Target, an anti-sigma F factor antagonist from Clostridiaceae: MRLNLKTINKTLVITVFGDIDHHSSDEMRERIDRFIDNHSIRNIIFDFTNVNFMDSAGIGVIIGRYRKVSDMDGKVAIVNSRLHVKKLLEISGVHKIVGMYEEMDTAITEM
Starting binder, a nanobody (VHH): QVQLVESGGGLVQAGGSLRLSCAASGFTDDIVVVYWYRQAPGKEREWVAAIITGLGSTEYADSVKGRFTISRDNAKNTVYLQMNSLKPEDTAVYYCYVRTPGAYWGQGTQVTVSA

Predicted starting complex, target first:
């Protein structure tokens, strides 16, 4: 699993390559939290274009970061989730509190 | 009308246990995640635990791992925080915080742990 972290204004764009599971989630939490601590971040976009598999550990990563930005009235969005990842988000109920978009440009406009 | 009723706080000796409850009623949207937060005198409010209701998965702050357990009774729409091996530094007002698309704070319940 690889991460690319970049900012657009106060929005952190997290591009994930590979699977999100219990093993990779610890690295995700550490790297994302360190980036947030060192930058002025209000919103987060997860780009799941290159994510083929995600388990419940991935939901935990999303919810933990949602908690962090919610204290600042920030938003979380997910872009380009594949069908099975989208179903996991729906089963968890997370889709009700984060934005889900097909395109990055749409997500950025909604931030 | 939305209501969150916290209960179970009190005075307990170090090493003791308490179980906090957060009973939710009047919600028209599904509850997505329930958090417990706490605030000690003179300190900022800190996150303690979370439960994601759709999956039942839980997360904990490092300071409470292994001692506190968050759980939910779906039939009663109530979330619990079981606090074991309590320490004086756990003394705080404990709040439940509920996320639907909206956000709702409870009024808080006092937990005091004496030496």
């Amino acid at each position: 699993m690889r991460l690319n972290l970049k900012t657009i204004n106060k929005t952190l764009v997290i591009t994930v390559f590979g699977d999100i599971d219990h093993h990779s989630s610890d690295e995700m939490r550490e790297r994302i939290d360190r980036f947030i601590d060192n930058h002025s971040i209000r919103n987060i976009i997860f780009d799941f274009t290159n994510v083929n598999f995600m388990d419940s550990a991935g939901i935990g990563v999303i919810i933990g970061r949602y908690r962090k930005v919610s204290d600042m009235d920030g938003k979380v969005a997910i872009v380009n989730s594949r069908l099975h990842v989208k179903k996991l988000l729906e089963i968890s109920g997370v889709h009700k509190i984060v934005g889900m978009y097909e395109e990055m440009d749409t997500a950025i406009t909604e931030m | 009308q939305v209501q969150l009723v916290e209960s179970g706080g009190g005075l307990v000796q170090a090493g003791g246990s308490l179980r906090l409850s957060c009973a939710a009623s009047g919600f028209t949207d599904d509850i997505v995640v329930v958090y417990w937060y706490r605030q000690a005198p003179g300190k900022e409010r800190e996150w303690v635990a979370a439960i994601i209701t759709g999956l039942g998965s839980t997360e904990y702050a490092d300071s409470v791992k292994g001692r506190f357990t968050i759980s939910r009774d779906n039939a009663k729409n109530t979330v619990y925080l079981q606090m074991n091996s309590l320490k004086p530094e756990d003394t705080a007002v404990y709040y439940c915080y509920v996320r639907t698309p909206g956000a709702y704070w409870g009024q808080g319940t006092q937990v005091t742990v004496s030496a």
All structures and binding effects described here are computational predictions, and no experimental measurement was used. Residues are numbered sequentially along each chain as shown, not by an antibody scheme.

Relative to the reference, here the starting design, Y35→F/G54→S seems to favor complex formation with the target, and the predicted gain is large. Binder position 35 lies in CDR1, where the tyrosine rests against target I63 and R67. The phenylalanine keeps both contacts and adds target Y66. Position 54 lies in CDR2, where the glycine only comes near target I91 and S92; the serine hydrogen-bonds to the backbone of both. Elsewhere, binder Y37 gains a hydrogen bond to target D71 and binder S57 one to the backbone of target S56, while binder R99 loses its packing against target Y66. A plausible reason is that an aromatic ring without a hydroxyl suits the largely apolar side of this site, while a small polar group suits the exposed backbone at I91 and S92. The swaps were made together, so their shares cannot be separated. This mutant becomes the reference.

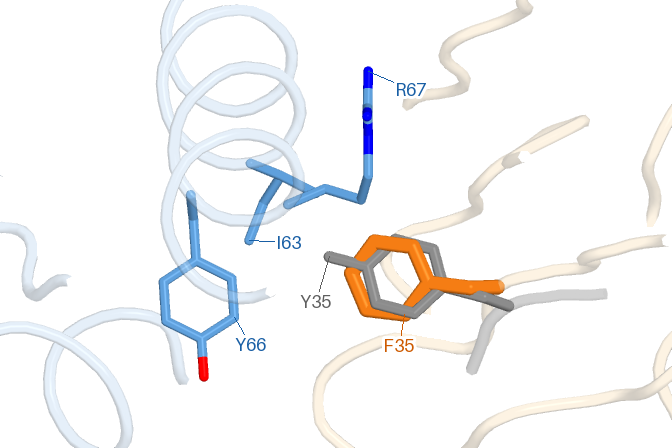
Y35→F in close-up, with the old side chain in gray, the new one in orange and target residues I63, Y66 and R67 in blue. Here and below, any dashes link polar atoms that lie close in one sampled model; the text follows the consensus of the predictions, so the two can differ.

With D30→Q/V32→S in place, the binder is predicted to underperform the reference by a wide margin. Both positions are in CDR1. In the reference, binder D30 sits close to target K96 without a firm contact, and binder V32 lies against target G93. Q30 instead hydrogen-bonds to the backbone of target I91, and S32 hydrogen-bonds to the backbone of target G93 while still touching that residue. Two hydrogen bonds disappear elsewhere: binder Y37 to target D71, and binder S54 to the backbone of target S92. One inference is that the new polar contacts do not repay the loss of an acid near a lysine and of an apolar side chain, though this pair cannot say which loss matters more. The reference stands.

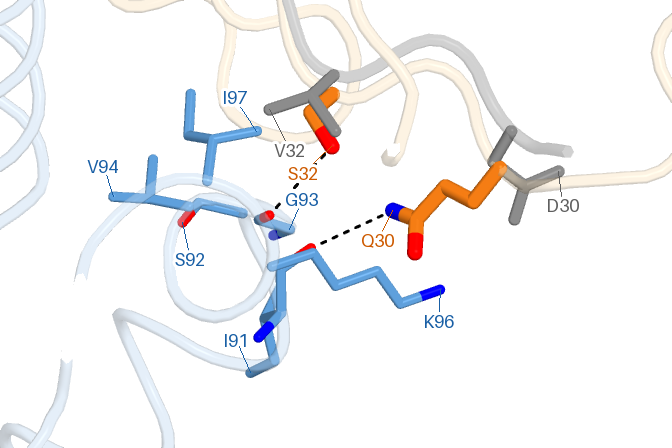
V32→S and D30→Q in close-up, with target residues I91, S92, G93, V94, K96 and I97.

If S54→V/P101→S were made, binding of this binder to the target would probably be badly compromised. In CDR2, binder S54 hydrogen-bonds to the backbone of target I91 and S92; V54 cannot, and rests against I91 instead. In CDR3, P101 and its replacement S101 both merely approach target K96. The hydrogen bond from binder Y37 to target D71 is also lost. The likeliest reason is that valine has no polar group to offer the backbone at I91 and S92, but a contribution from P101→S cannot be excluded. The reference is unchanged.

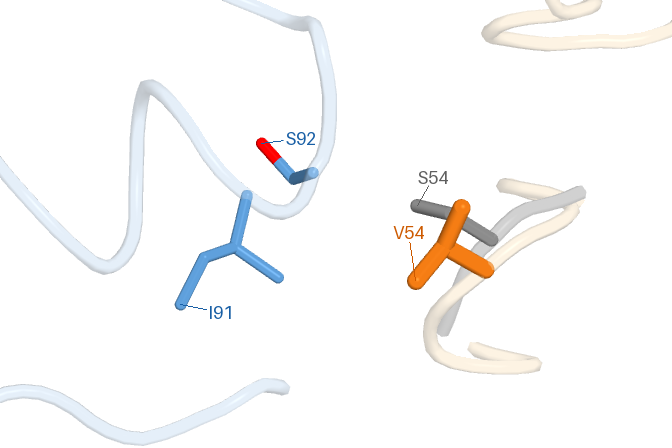
S54→V in close-up, with target residues I91 and S92.

Predicted affinity class for R99→T: strongly compromised. Binder R99, in CDR3, hydrogen-bonds to target Y66. The much shorter T99 comes near target Y66 and I97 but makes no firm contact with either. Binder V33 gains a contact with target I63, while the hydrogen bonds from binder Y37 to target D71 and from binder S57 to the backbone of target S56 are lost. Threonine is probably too short to replace the arginine's reach. The swap is not carried forward.

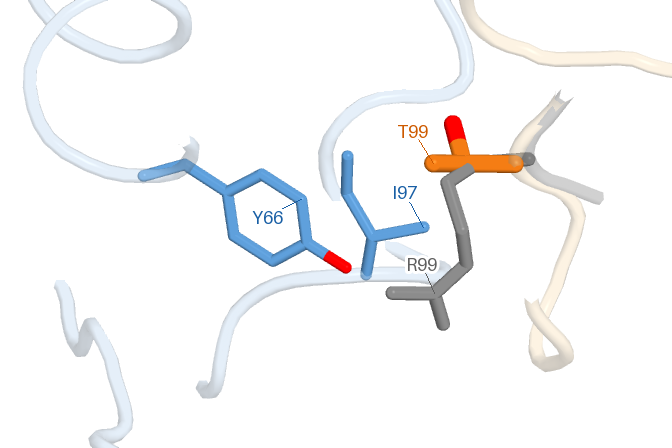
R99→T in close-up, with target residues Y66 and I97.

When T100→N was modeled, the complex with the target was essentially unaffected. Binder T100, also in CDR3, lies near target I97 without settling against it, and N100 makes no steady contact with the target at all. Exchanging one small, uncharged polar residue for another at a place that carries little of the interface would be expected to change little. The reference stays as it was.

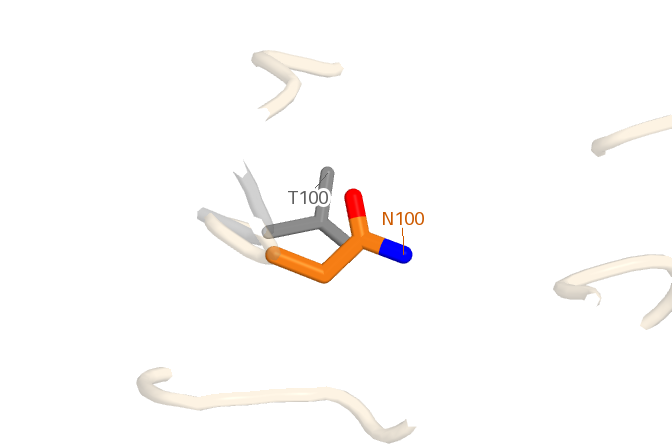
T100→N in close-up; no target residue is close enough to be drawn.

Relative to the reference, E59→F seems to disfavor complex formation with the target, and strongly. Binder E59, at the end of CDR2, forms a salt bridge with target R29, hydrogen-bonds to the backbone of target V61 and touches target G60. F59 keeps only the contact with G60. Around it, binder F35 loses target Y66, binder L55 loses target I59, and binder Y37 loses its hydrogen bond to target D71; binder R99 regains packing against Y66. The probable cause is the loss of a negative charge facing an arginine, which an aromatic ring cannot replace. The swap is dropped.

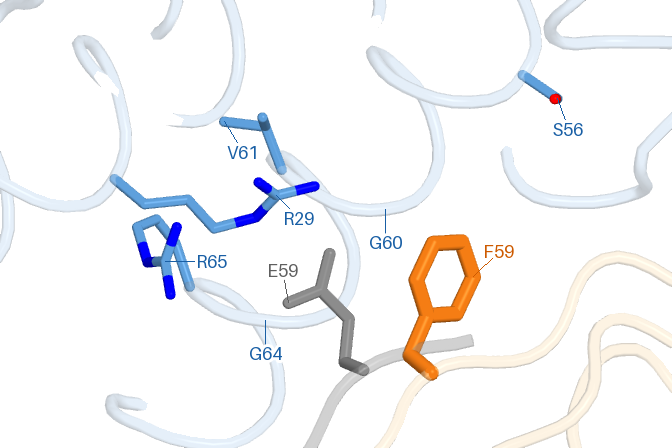
E59→F in close-up, with target residues R29, S56, G60, V61, G64 and R65.

With S54→D in place, the binder is predicted to underperform the reference, again by a wide margin. The serine's hydrogen bonds to the backbone of target I91 and S92 vanish, and D54 stays near both residues without a firm contact. Binder S57 also loses its hydrogen bond to the backbone of target S56, while binder R99 gains packing against target Y66. Aspartate is only slightly larger than serine, so its negative charge, with no basic partner among its contacts, is the likelier problem. The reference keeps S54.

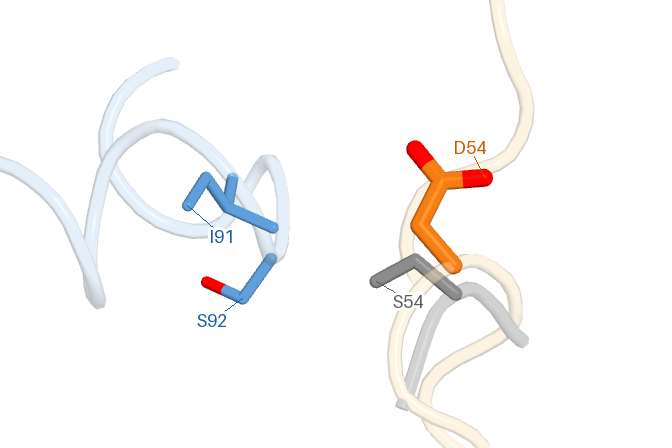
S54→D in close-up, with target residues I91 and S92.

If A50→L were made, binding of this binder to the target would probably be compromised. Binder A50, at the start of CDR2, lies close to target I63 without pressing on it. L50 does make that apolar contact, and binder R99 gains one with target Y66, but binder S57 loses its hydrogen bond to the backbone of target S56. The added contact evidently does not pay for itself; the larger side chain may crowd its surroundings. The reference is retained.

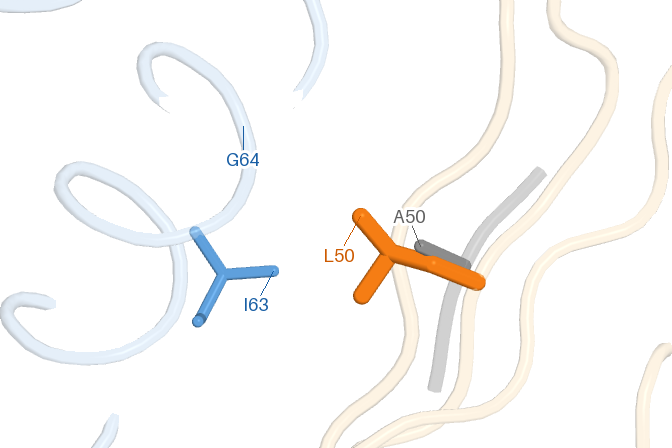
A50→L in close-up, with target residues I63 and G64.

Predicted affinity class for S54→T: about unaltered. T54 keeps the hydrogen bond to the backbone of target S92, loses the one to I91, and touches S92 with its side chain. Threonine has the same hydroxyl as serine and just one more methyl group, which probably explains why it is tolerated. With no clear gain, S54 stays in the reference.

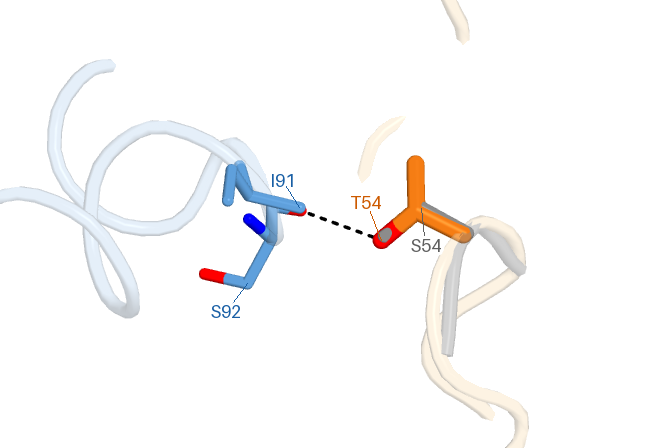
S54→T in close-up, with target residues I91 and S92.

When T100→R was modeled, the complex with the target was markedly destabilized. The threonine's loose approach to target I97 is lost, and R100 finds no steady partner. N100 lost the same approach without harm, so the contacts do not explain this result. The long, positively charged side chain may itself be unwelcome here, but that is only a guess. The reference is unchanged.

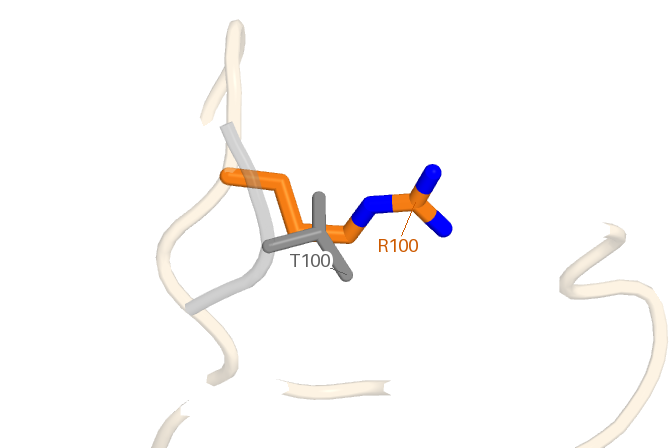
T100→R in close-up; no target residue is close enough to be drawn.

Relative to the reference, L55→V seems to favor complex formation with the target. Binder L55, in CDR2, lies against target I59 and S92. V55 keeps S92 but exchanges I59 for target S56, and binder E59 adds a salt bridge with target R65. The smaller apolar side chain may simply fit better, perhaps letting its neighbors settle. This mutant becomes the reference.

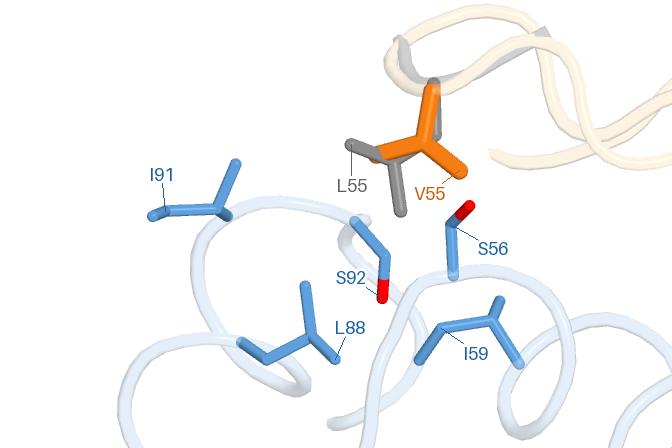
L55→V in close-up, with target residues S56, I59, L88, I91 and S92.

With I52→V in place, the binder is predicted to outperform the reference. Binder position 52, in CDR2, touches target I59, I63 and S92 with either side chain. The differences are nearby: binder V33 now reaches target I63, and binder V55 moves its contact from target S56 back to I59. Valine keeps the apolar character with slightly less bulk, which may ease the packing around it. The swap is carried forward, and the reference now holds V52 and V55.

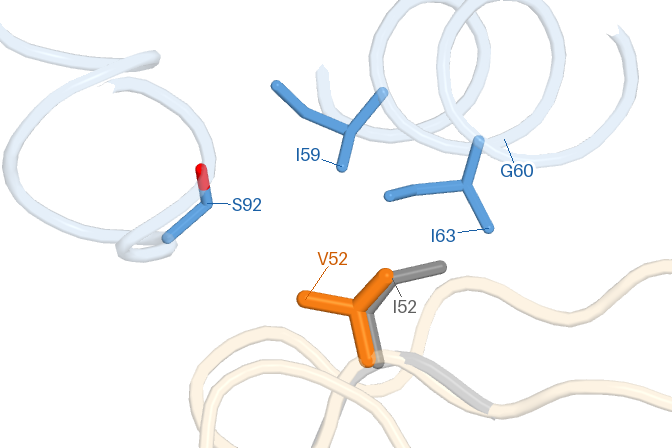
I52→V in close-up, with target residues I59, G60, I63 and S92.

If E59→T were made, binding of this binder to the target would probably be severely compromised. In the current reference, binder E59 bridges target R29 and R65 and also touches G60 and G64. T59 remains near all four but holds none firmly, and binder V33 loses its contact with target I63. Threonine is polar but uncharged and shorter, so the missing acid is again the likely reason. E59 is kept.

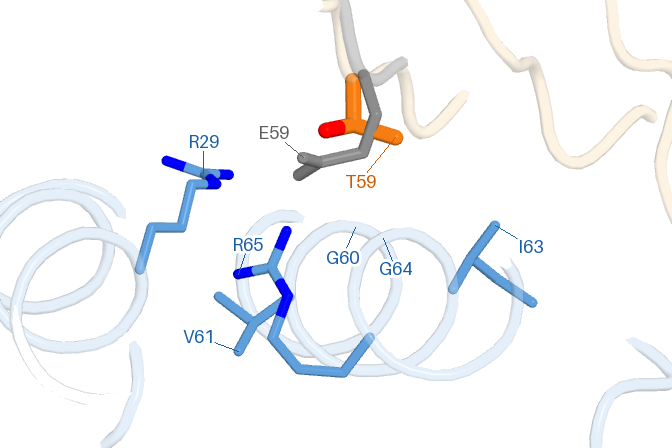
E59→T in close-up, with target residues R29, G60, V61, I63, G64 and R65.

Predicted affinity class for V33→F/V55→L: compromised. In CDR1, binder V33 touches target I63; F33 extends to target Y66, V94 and I97 as well. In CDR2, L55 restores the earlier leucine and adds target S56 to the contacts with I59 and S92. Binder A50 also comes into contact with target I63. More contact thus accompanies a weaker prediction, perhaps because the added bulk strains the fit, and the pair does not show which swap costs more. Neither is adopted.

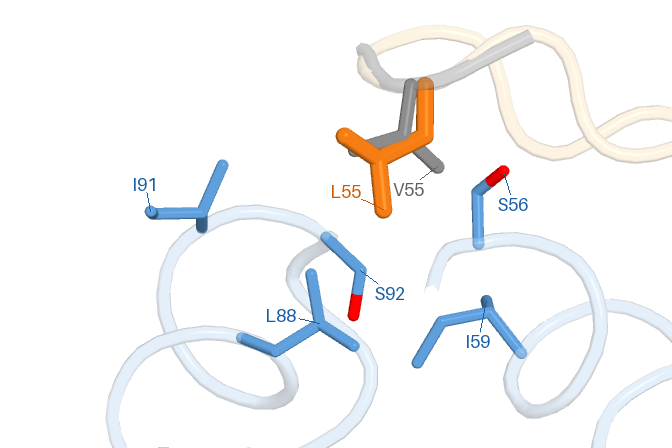
V55→L in close-up, with target residues S56, I59, L88, I91 and S92.

When V32→S was modeled, the complex with the target was destabilized. Binder V32 lies against target G93 and K96. S32 keeps G93, adding a hydrogen bond to its backbone, but loses K96. The hydroxyl's new bond apparently does not make up for the lost apolar surface. V32 remains in the reference.

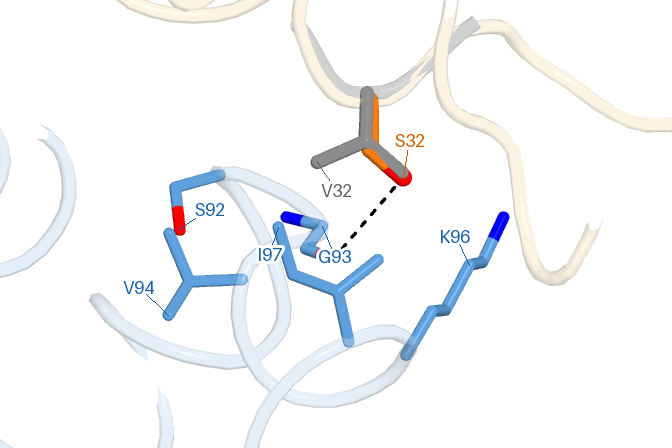
V32→S in close-up, with target residues S92, G93, V94, K96 and I97.

Relative to the reference, S54→A/T58→K seems to leave complex formation with the target more or less unaffected. A54 gives up the hydrogen bonds to the backbone of target I91 and S92 but still touches S92. Binder T58, in CDR2, and its replacement K58 both only approach target R29. The hydrogen bonds at 54 may therefore matter less than they appear to, unless T58→K offsets their loss, which the contacts do not suggest. The reference is not replaced.

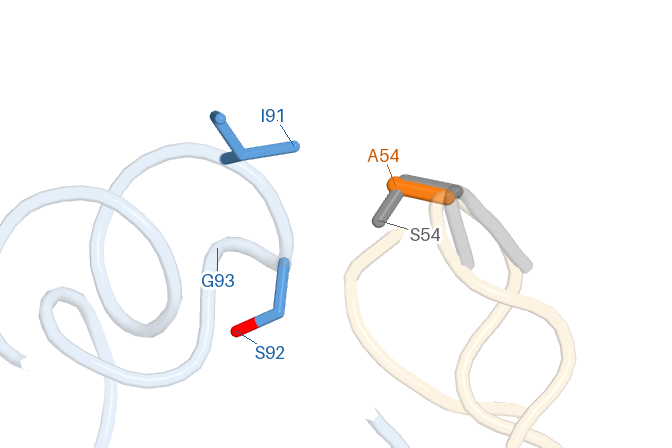
S54→A in close-up, with target residues I91, S92 and G93.

The best design overall is therefore the starting binder with Y35→F, G54→S, L55→V and I52→V, predicted to bind far better than the start: QVQLVESGGGLVQAGGSLRLSCAASGFTDDIVVVFWYRQAPGKEREWVAAIVTSVGSTEYADSVKGRFTISRDNAKNTVYLQMNSLKPEDTAVYYCYVRTPGAYWGQGTQVTVSA

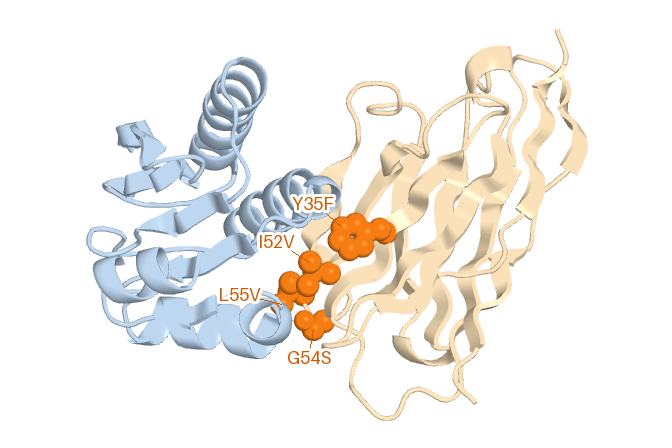
The whole final complex, with the target in pale blue, the binder in pale orange and the side chains that differ from the start as orange spheres.

For this target, the predictions favor a binder built around a few distinct demands. Position 59 needs an acid facing target R29 and R65; both uncharged replacements, one aromatic and one polar, cost a great deal. Position 99 favors a long basic side chain that reaches target Y66, since threonine falls short. Positions 52 and 55 favor compact apolar side chains against target I59 and S92, with valine preferred to isoleucine and leucine respectively. Position 32 also favors valine over serine, beside target G93 and K96. Phenylalanine at 35 is favored against target I63, Y66 and R67, though it was tested only together with G54→S. At 54, a small, uncharged side chain is favored: serine and threonine serve about equally, alanine appears acceptable in its pairing with T58→K, aspartate is costly, and valine fared badly alongside P101→S. What to avoid is extra bulk at 50, probably also at 33, and an arginine at 100. Added contacts alone are a poor guide, since several mutants gained them and were still predicted to bind less well.